Reshaping a nanobody against an ant fatty acid synthase-like protein

Our target is a fatty acid synthase-like protein from the ant Wasmannia auropunctata, and the sequence here may be just one domain of it. The binder is a 115-residue nanobody, numbered sequentially along the chain rather than by an antibody scheme.

The target sequence: LDNHILAYRRYYCHKDKSYIILGGLGGFGLELTDWLIFRGARNVVLISRTGIKNGYQRMKVQLWKSYGVNVLIIKDIDVANIQDCEYLLRTAEKEGPVDAIFNLGVVLKDSVLKNQTAETFAESF

The starting nanobody: QVQLVESGGGLVQAGGSLRLSCAASGFTVSEDRMAWYRQAPGKEREWVAAINPGIGDPKYADSVKGRFTISRDNAKNTVYLQMNSLKPEDTAVYYCYVRLDGEYWGQGTQVTVSA

Here is the predicted structure of the unmutated complex.
Amino acid sequence: LDNHILAYRRYYCHKDKSYIILGGLGGFGLELTDWLIFRGARNVVLISRTGIKNGYQRMKVQLWKSYGVNVLIIKDIDVANIQDCEYLLRTAEKEGPVDAIFNLGVVLKDSVLKNQTAETFAESF
Amino acid sequence: QVQLVESGGGLVQAGGSLRLSCAASGFTVSEDRMAWYRQAPGKEREWVAAINPGIGDPKYADSVKGRFTISRDNAKNTVYLQMNSLKPEDTAVYYCYVRLDGEYWGQGTQVTVSA
């Protein structure tokens, strides 16, 4: 379908909740994280295969931390592995109730990814 | 080597105050979220307060809002929990906590609030 405009205009992040971004240190991941923080997020959990590996990633994380954002980086989560998923959720919950999970690390056909929304995940938590 | 050492616990009457300290070494307290947890006898450890890196932004469990204040002194690399208007329900061992490459806990300091 066309330009799928979701009800995300009402989407606000809660400073006491946590937001999980799979592929969070990738180009889209850094931009999405910026946007979430602009919308009020103060606890973000970034999943990355390698962790911080370049100066731009380091600068962004340091900048976010300086503004009071709790940034947690978790390496090597395999979303097909149930134990890894349990570990991720348990770890993120210590930073605040998980409000949303953004899956940027999955290589899928276009139609599958556009059905995920932060609003849908927020209603589940 | 990461180490957290709590101090300042003790016995106090209801309505009284205590200030807990968490002296940290092996990392910089302003660069990571620092938290206080507590564990009463027979209960699970529960979150009490946290302070985010940078400019801070303290957070509190509902049961302690308005009575407890978390803060830090970056020069001393120390996090504090100022506890006012203490109630017997606040009786617990209080733990300082940080997550870096793993979870780190202090040894705990006992707070006992008598009626």
């Amino acid at each position: 379908l066309d330009n799928h405009i979701l009800a995300y205009r009402r989407y606000y992040c809660h400073k006491d909740k946590s937001y999980i971004i799979l592929g969070g240190l990738g180009g889209f991941g850094l931009e999405l994280t910026d946007w979430l923080i602009f919308r009020g997020a103060r606890n973000v959990v970034l999943i990355s295969r390698t962790g911080i590996k370049n100066g731009y990633q380091r600068m962004k994380v340091q900048l976010w931390k300086s503004y009071g954002v709790n940034v947690l980086i978790i390496k090597d989560i395999d979303v097909a592995n149930i134990q890894d998923c349990e570990y991720l959720l348990r770890t993120a919950e210590k930073e605040g109730p998980v409000d949303a999970i953004f899956n940027l690390g999955v290589v899928l056909k276009d139609s599958v990814l556009k059905n995920q929304t932060a609003e849908t995940f927020a209603e589940s938590f | 080597q990461v180490q957290l050492v709590e101090s300042g616990g003790g016995l106090v009457q209801a309505g009284g105050s205590l200030r807990l300290s968490c002296a940290a070494s092996g990392f910089t307290v302003s660069e990571d979220r620092m938290a206080w947890y507590r564990q009463a006898p027979g209960k699970e450890r529960e979150w009490v307060a946290a302070i985010n890196p940078g400019i801070g932004d303290p957070k509190y469990a509902d049961s302690v809002k308005g009575r407890f204040t978390i803060s830090r002194d970056n020069a001393k690399n120390t996090v504090y929990l100022q506890m006012n208007s203490l109630k017997p329900e606040d009786t617990a061992v209080y733990y300082c906590y940080v997550r870096l490459d793993g979870e780190y806990w202090g040894q705990g300091t006992q707070v006992t609030v008598s009626a």

The site on the target spans helices, strands and loops. Helices contribute Lys65, Ser66, Tyr67, Tyr87, Thr91, Lys94 and Glu95. Strands supply Asn43, Asn70, Leu72 and Ile74, and loops add Lys15, Asp16, Arg42, Gly68 and Val69. All three of the nanobody's binding loops, the CDRs, face this surface.

Every structure and every effect on binding here is computed, and none is measured. Each trial makes replacements in the baseline, the best design up to that point, and is compared with it.

We begin in CDR2 with N52A+I55Y, which is expected to reduce affinity sharply. In the baseline, the binder's Asn52 hydrogen-bonds to the backbone of target Arg42 and Gly68, while its Ile55 lies against target Tyr67 and makes a backbone hydrogen bond with Ser66. Alanine lacks the amide and tyrosine needs more room, so either could explain why no reliable complex emerges.

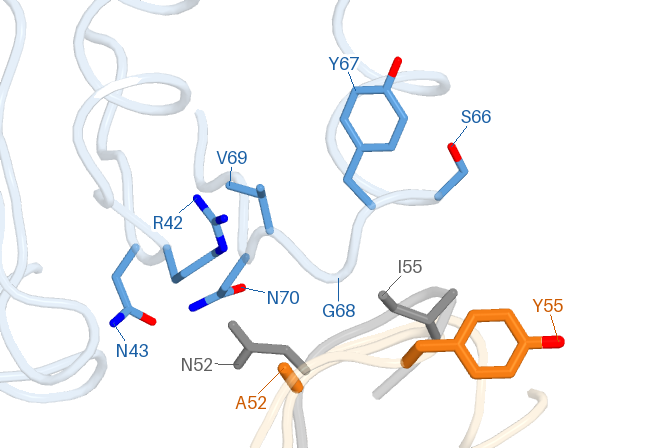
N52A+I55Y near target Arg42, Ser66, Tyr67 and Gly68, with old side chains in gray, new ones in orange and target residues in blue. These views use one predicted model apiece and draw its polar contacts as dashes; some don't hold up in repeat predictions, and the text doesn't count them.

The second trial, P53T, is expected to reduce affinity greatly. The binder's Pro53 nestles against target Lys65, Val69 and Asn70, and with threonine the nanobody has no convincing placement. This replacement comes alone, so the loss is its own. Proline probably supplies both a compact nonpolar surface and a backbone restraint that shapes CDR2.

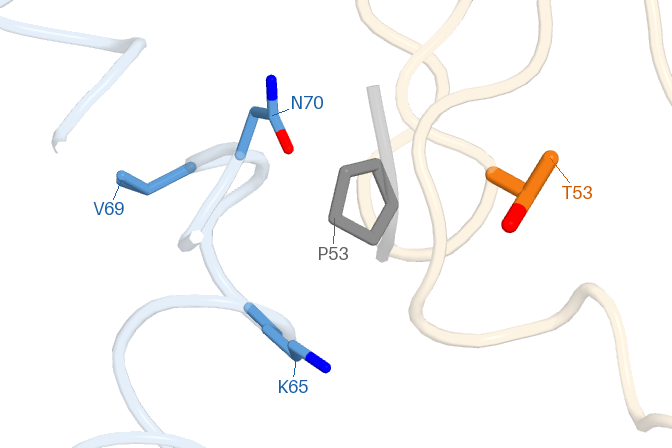
P53T laid onto the baseline pose, beside target Lys65, Val69 and Asn70.

With P58A+R99E, we again expect a large reduction in affinity, and the binding geometry becomes uncertain. The binder's Pro58 only grazes target Lys15, but Arg99 in CDR3 rests against target Leu72 and Thr91 and hydrogen-bonds to Tyr87. Glutamate shortens that reach and brings negative charge near target Glu95, although removing the proline could also loosen CDR2.

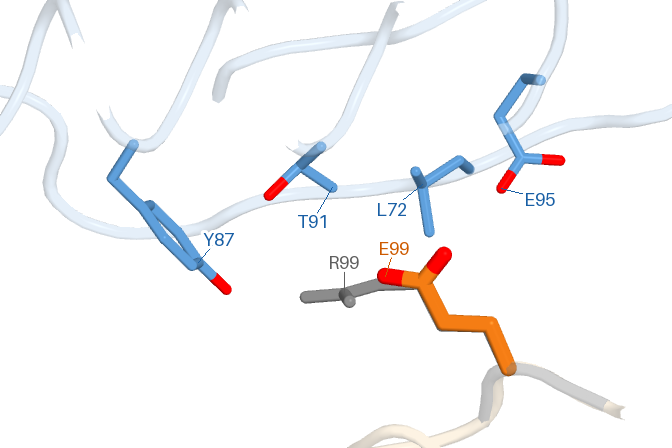
R99E laid onto the baseline pose, among target Leu72, Tyr87, Thr91 and Glu95.

N52H+G56V is expected to reduce affinity steeply. Histidine can form hydrogen bonds, but its ring may not reproduce those from the binder's Asn52 to the target backbone. Binder Gly56 just skims target Gly68, and a branched valine could crowd that spot or strain the loop. With no dependable complex to inspect, both explanations remain open.

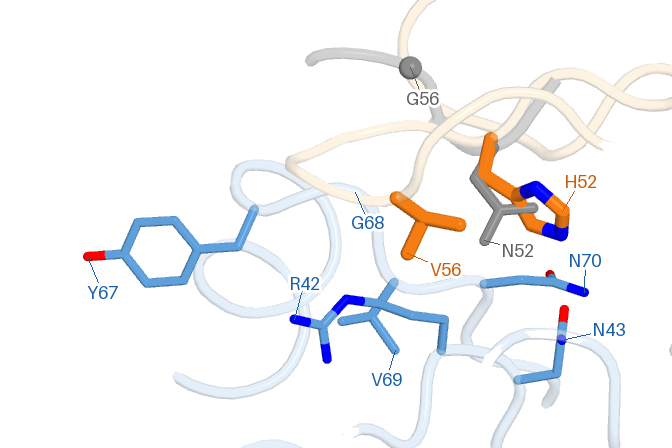
N52H+G56V laid onto the baseline pose, near target Arg42, Asn43 and Gly68.

Next comes E31F+G56L, for which affinity is expected to fall a long way. Glu31 in CDR1 hydrogen-bonds to target Lys65 through its backbone, which phenylalanine could in principle still do, yet the variant finds no clear docking position. Enlarging binder Gly56 is a plausible cause, though the exposed aromatic ring may contribute.

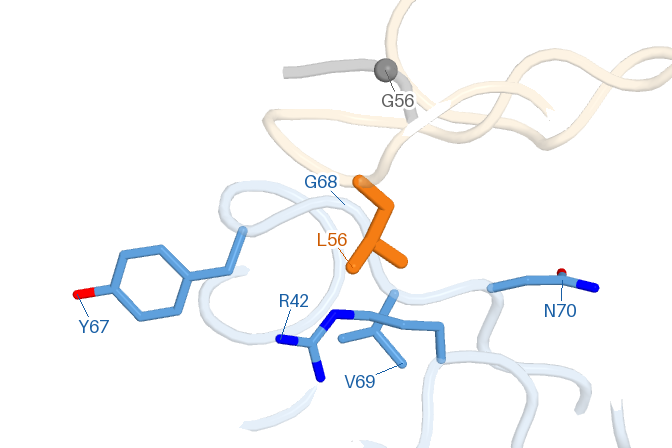
G56L laid onto the baseline pose, near target Tyr67, Gly68 and Val69.

The pair R33N+I55F is expected to reduce affinity substantially. Arg33 in CDR1 stretches along target Asn70 and Glu95, hydrogen-bonding to Asn43 and the Glu95 backbone. Asparagine is probably too short to span these partners, and phenylalanine may fit less neatly than the binder's isoleucine against target Tyr67. The resulting arrangement is too uncertain to read.

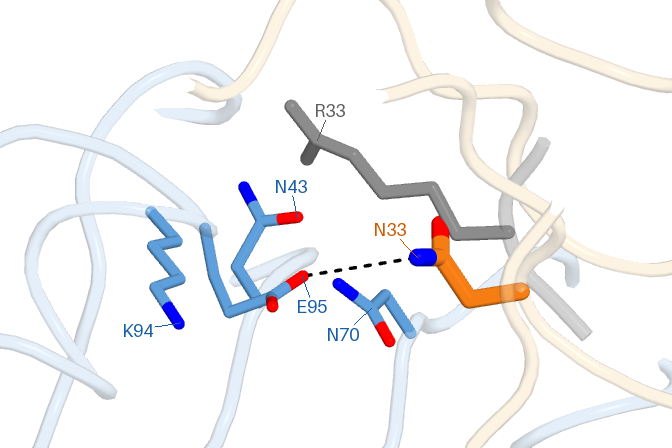
R33N with target Asn43, Asn70, Lys94 and Glu95.

In CDR3, Y97W+R99L brings a large expected reduction in affinity, with no trustworthy complex. The binder's Tyr97 leans on target Lys94, where tryptophan needs more space. Leucine might seem a natural partner for target Leu72, but it is shorter than arginine and cannot hydrogen-bond to target Tyr87. Either replacement could be responsible.

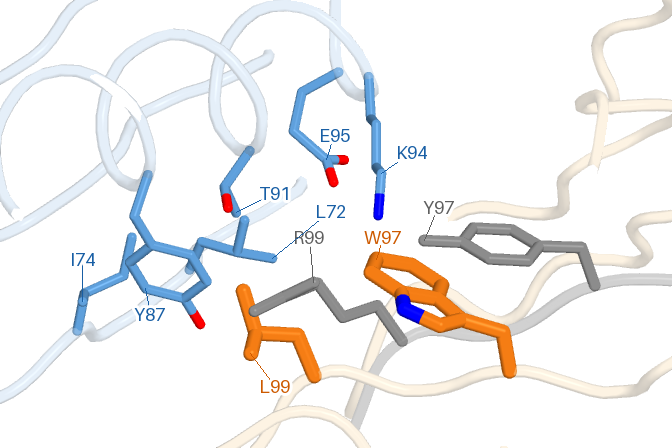
Y97W+R99L near target Leu72, Ile74, Tyr87, Thr91 and Lys94.

The eighth trial, E31Q+I55S, is expected to enhance affinity. The binder's Gln31 keeps the backbone bond to target Lys65, while Ser55 gives up isoleucine's contacts and only brushes target Ser66, Tyr67 and Gly68. Elsewhere, binder Asn52 gains a hydrogen bond to target Asn43, and binder Lys59 gains one to the backbone of target Asp16. CDR2 may have settled differently, but neither replacement can take the credit alone. Both enter the baseline.

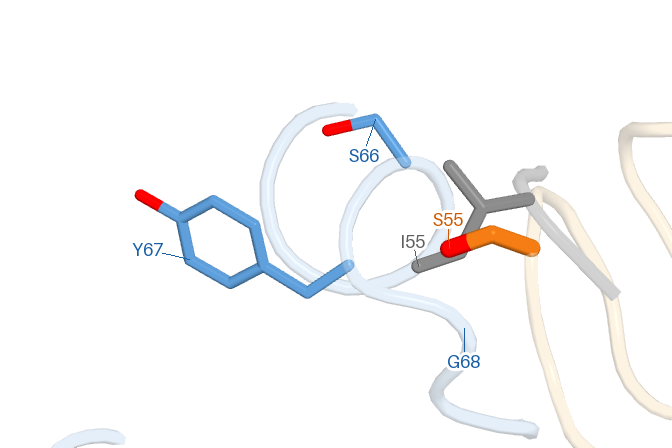
I55S beside target Ser66, Tyr67 and Gly68.

From there, Q31Y+P53S is expected to reduce affinity markedly, leaving the nanobody without a well-defined position. Serine removes the proline ring that sits against target Lys65, Val69 and Asn70. Since threonine at binder position 53 is damaging by itself, the proline is the likelier explanation, though tyrosine at 31 is not cleared.

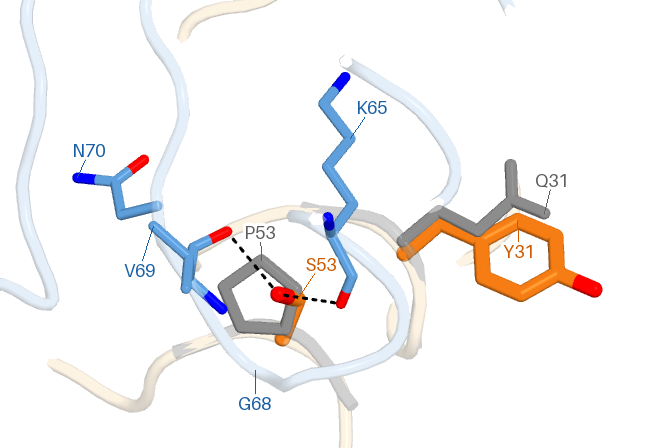
Q31Y+P53S near target Lys65, Gly68, Val69 and Asn70.

R99Y, made on its own, is expected to enhance affinity. In the current baseline, the binder's arginine contacts target Leu72 and hydrogen-bonds to Tyr87. Tyrosine covers target Leu72, Ile74 and Thr91, suggesting that a broad ring suits this largely nonpolar patch better than a flexible charged chain. Binder Lys59 also trades its backbone bond with target Asp16 for a salt bridge. We carry Tyr99 forward.

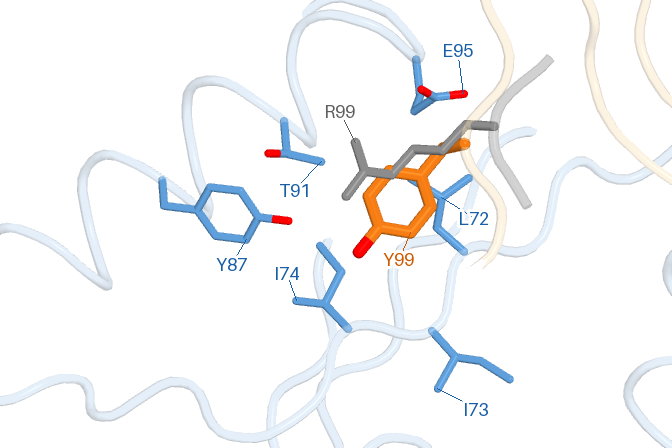
R99Y among target Leu72, Ile74, Tyr87 and Thr91.

For S55I+D57E, the expectation is enhanced affinity. Where serine has no steady contact, the returning isoleucine lies against target Tyr67 and restores the backbone bond to Ser66. Binder Asp57 has no lasting partner either, and the longer glutamate just reaches target Lys15, an opposite charge. Both join the baseline. The recovered contacts suggest that serine need not have caused the earlier gain, though neither trial separates its replacements.

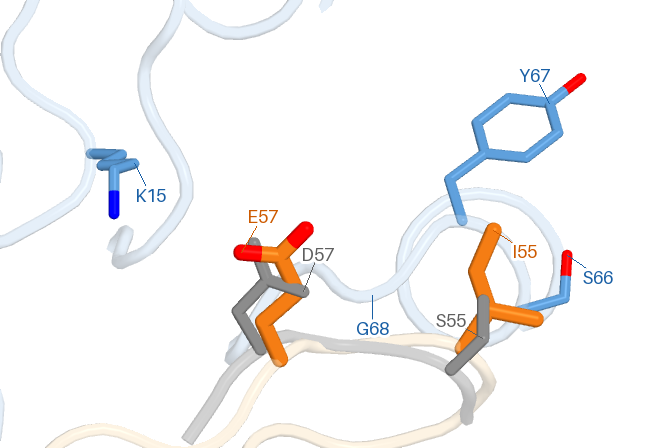
S55I+D57E near target Lys15, Ser66, Tyr67 and Gly68.

Back in CDR1, T28S+D32N is expected to leave affinity about the same. Binder position 28 stays clear of the target with either side chain. Binder Asp32 forms a salt bridge with target Lys65, which neutral asparagine reduces to a glancing touch, apparently at little cost. The baseline stands.

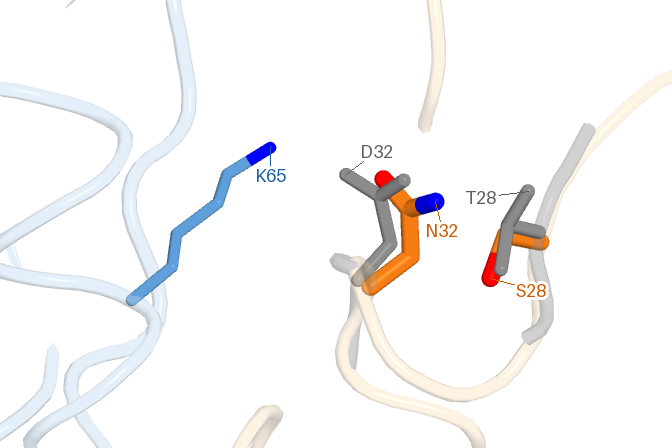
T28S+D32N with target Lys65.

With D32E, we expect no real change in affinity. Glutamate preserves the salt bridge to target Lys65, and binder Pro53 picks up contact with target Gly68. The flexible lysine can presumably meet either length of acid, and we keep aspartate.

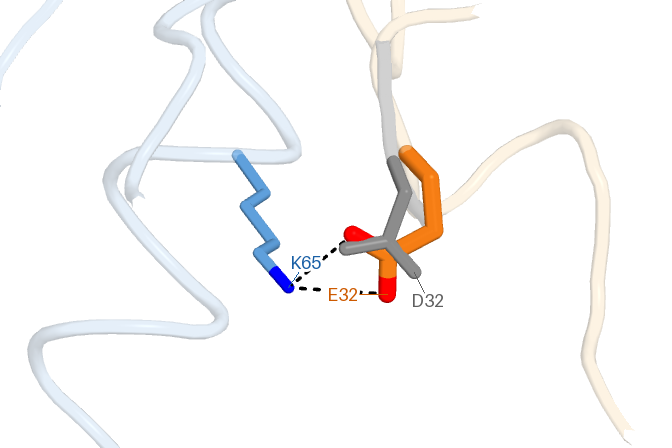
D32E beside target Lys65.

R33L+E103I is expected to reduce affinity severely. In the baseline, binder Arg33 hydrogen-bonds to target Asn43 and the backbone of Lys94 and Glu95, and forms a salt bridge with Glu95. Binder Glu103 pairs with target Lys94. Nonpolar side chains can make none of these bonds, and the nanobody docks differently, with Leu33 against target Phe28, Leu32 and Trp35 and Ile103 grazing target Phe102. The two charges together probably help specify the original site.

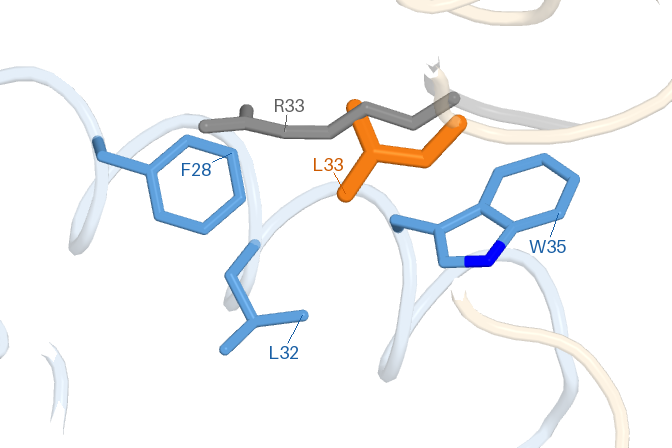
R33L near target Phe28, Leu32 and Trp35, with the old binder laid onto the new pose.

Taken alone, D32N leaves expected affinity essentially unchanged. The salt bridge to target Lys65 again fades to a light touch, while binder Tyr37 gains a hydrogen bond to the backbone of target Lys94. The bridge either contributes little or is compensated for, and the baseline stays as it is.

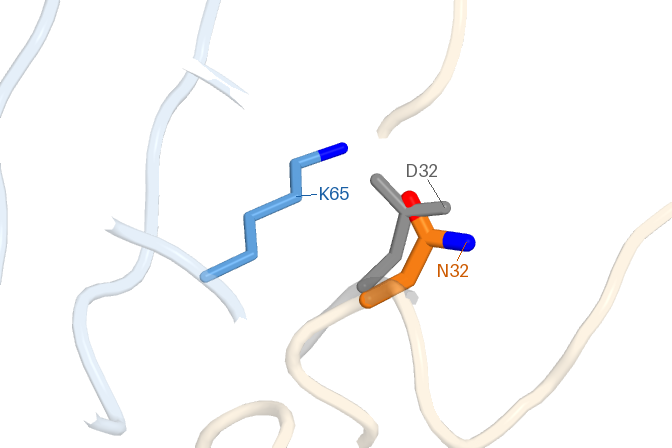
D32N beside target Lys65.

For G54L+E57M, a major reduction in affinity is expected, and no credible complex appears. Binder Gly54 passes close to target Lys65 and Ser66, so leucine may clash there or distort the CDR2 turn. Methionine also removes the charge near target Lys15, though that contact is faint.

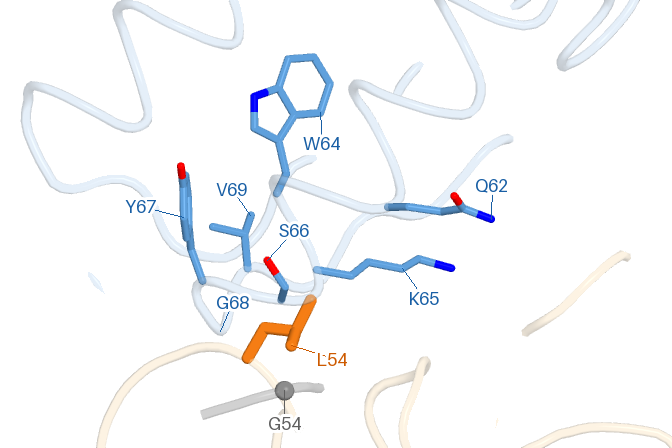
G54L laid onto the baseline pose, near target Trp64, Lys65, Ser66 and Tyr67.

G102R in CDR3 is expected to make little difference to affinity. Glycine only just meets target Tyr87, and arginine finds no stable partner, so this position seems peripheral. Binder Tyr37 and Tyr97 gain hydrogen bonds to the target's Lys94 backbone and Glu95 respectively, without a net benefit. Glycine stays.

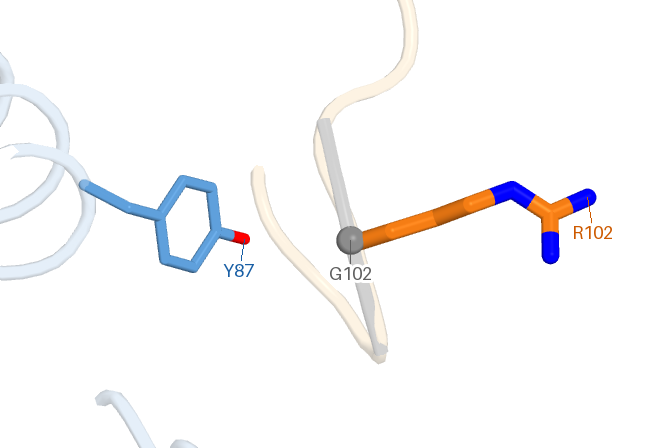
G102R near target Tyr87.

The combination D32I+I55L is expected to reduce affinity. Isoleucine at binder position 32 loses the salt bridge to target Lys65. Leucine at 55 loses the contact with target Tyr67 and the backbone bond to Ser66, while binder Asn52 gains contact with target Asn70. Since asparagine at 32 is tolerated, the missing bridge alone is an unlikely cause. Leucine's different branching, or a nonpolar group beside the lysine, may matter more.

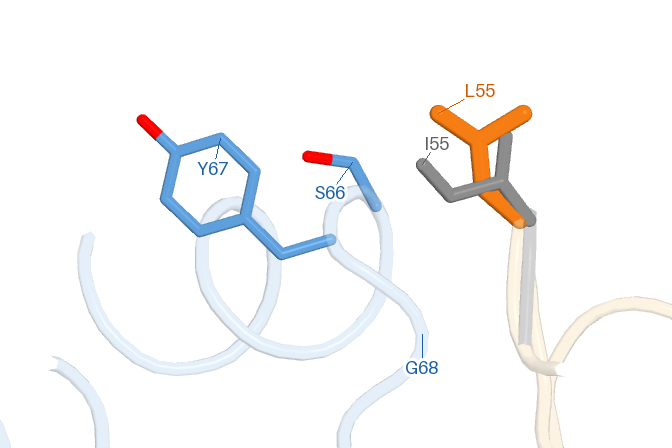
I55L beside target Ser66, Tyr67 and Gly68.

With Y97V+Y99D, affinity is expected to drop sharply, and the nanobody's placement becomes unreliable. In the baseline, binder Tyr97 lies along target Lys94, and Tyr99 covers target Leu72, Ile74 and Thr91 while now also hydrogen-bonding to Tyr87. Both rings go at once, and aspartate puts a short, charged group at a largely nonpolar patch, which probably compounds the loss.

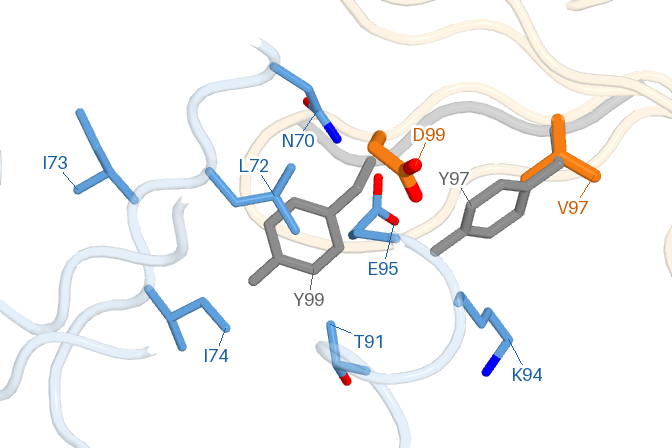
Y97V+Y99D laid onto the baseline pose, near target Leu72, Ile74, Thr91, Lys94 and Glu95.

The best design overall is therefore the baseline from trial eleven, which differs from the start by E31Q+D57E+R99Y. Its interface is predicted with confidence, and it is expected to enhance affinity greatly over the starting nanobody.

Its sequence: QVQLVESGGGLVQAGGSLRLSCAASGFTVSQDRMAWYRQAPGKEREWVAAINPGIGEPKYADSVKGRFTISRDNAKNTVYLQMNSLKPEDTAVYYCYVYLDGEYWGQGTQVTVSA

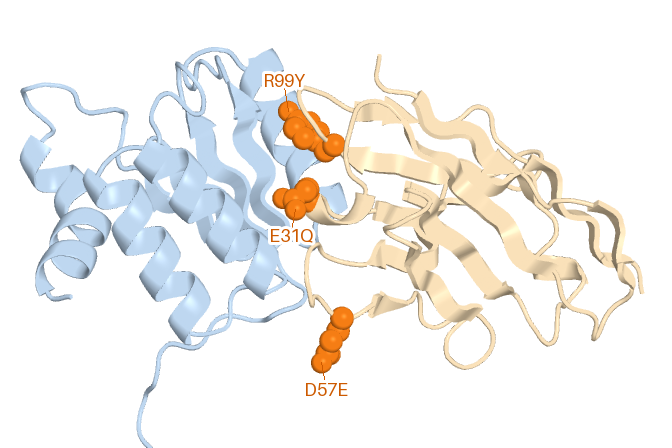
The whole final complex, with the target in pale blue, the binder in pale orange and side chains that differ from the start as orange spheres.

So what does this target want? The predictions favor tyrosine at binder position 99, over target Leu72, Ile74 and Thr91, and a compact CDR2 with Pro53 against target Lys65, Val69 and Asn70. Single replacements support both points. With evidence only from paired replacements, they also favor Asn52 for bonding to the target backbone, glycines at 54 and 56, and Ile55 against target Tyr67. Around the target's Lys94 and Glu95, the favored binder keeps a long, positive Arg33, an aromatic Tyr97 and an acidic Glu103, while its Lys59 meets target Asp16.

Binder Gln31 and Glu57 belong to the best design, but their separate contributions are unknown. Position 32 accepts aspartate, glutamate or asparagine, and 28 and 102 tolerate the replacements tried. The predictions argue against removing Pro53 and, less directly, against added bulk in the CDR2 turn, aromatic rings at 31, acids at 99, and nonpolar side chains in place of the charges at 33 and 103.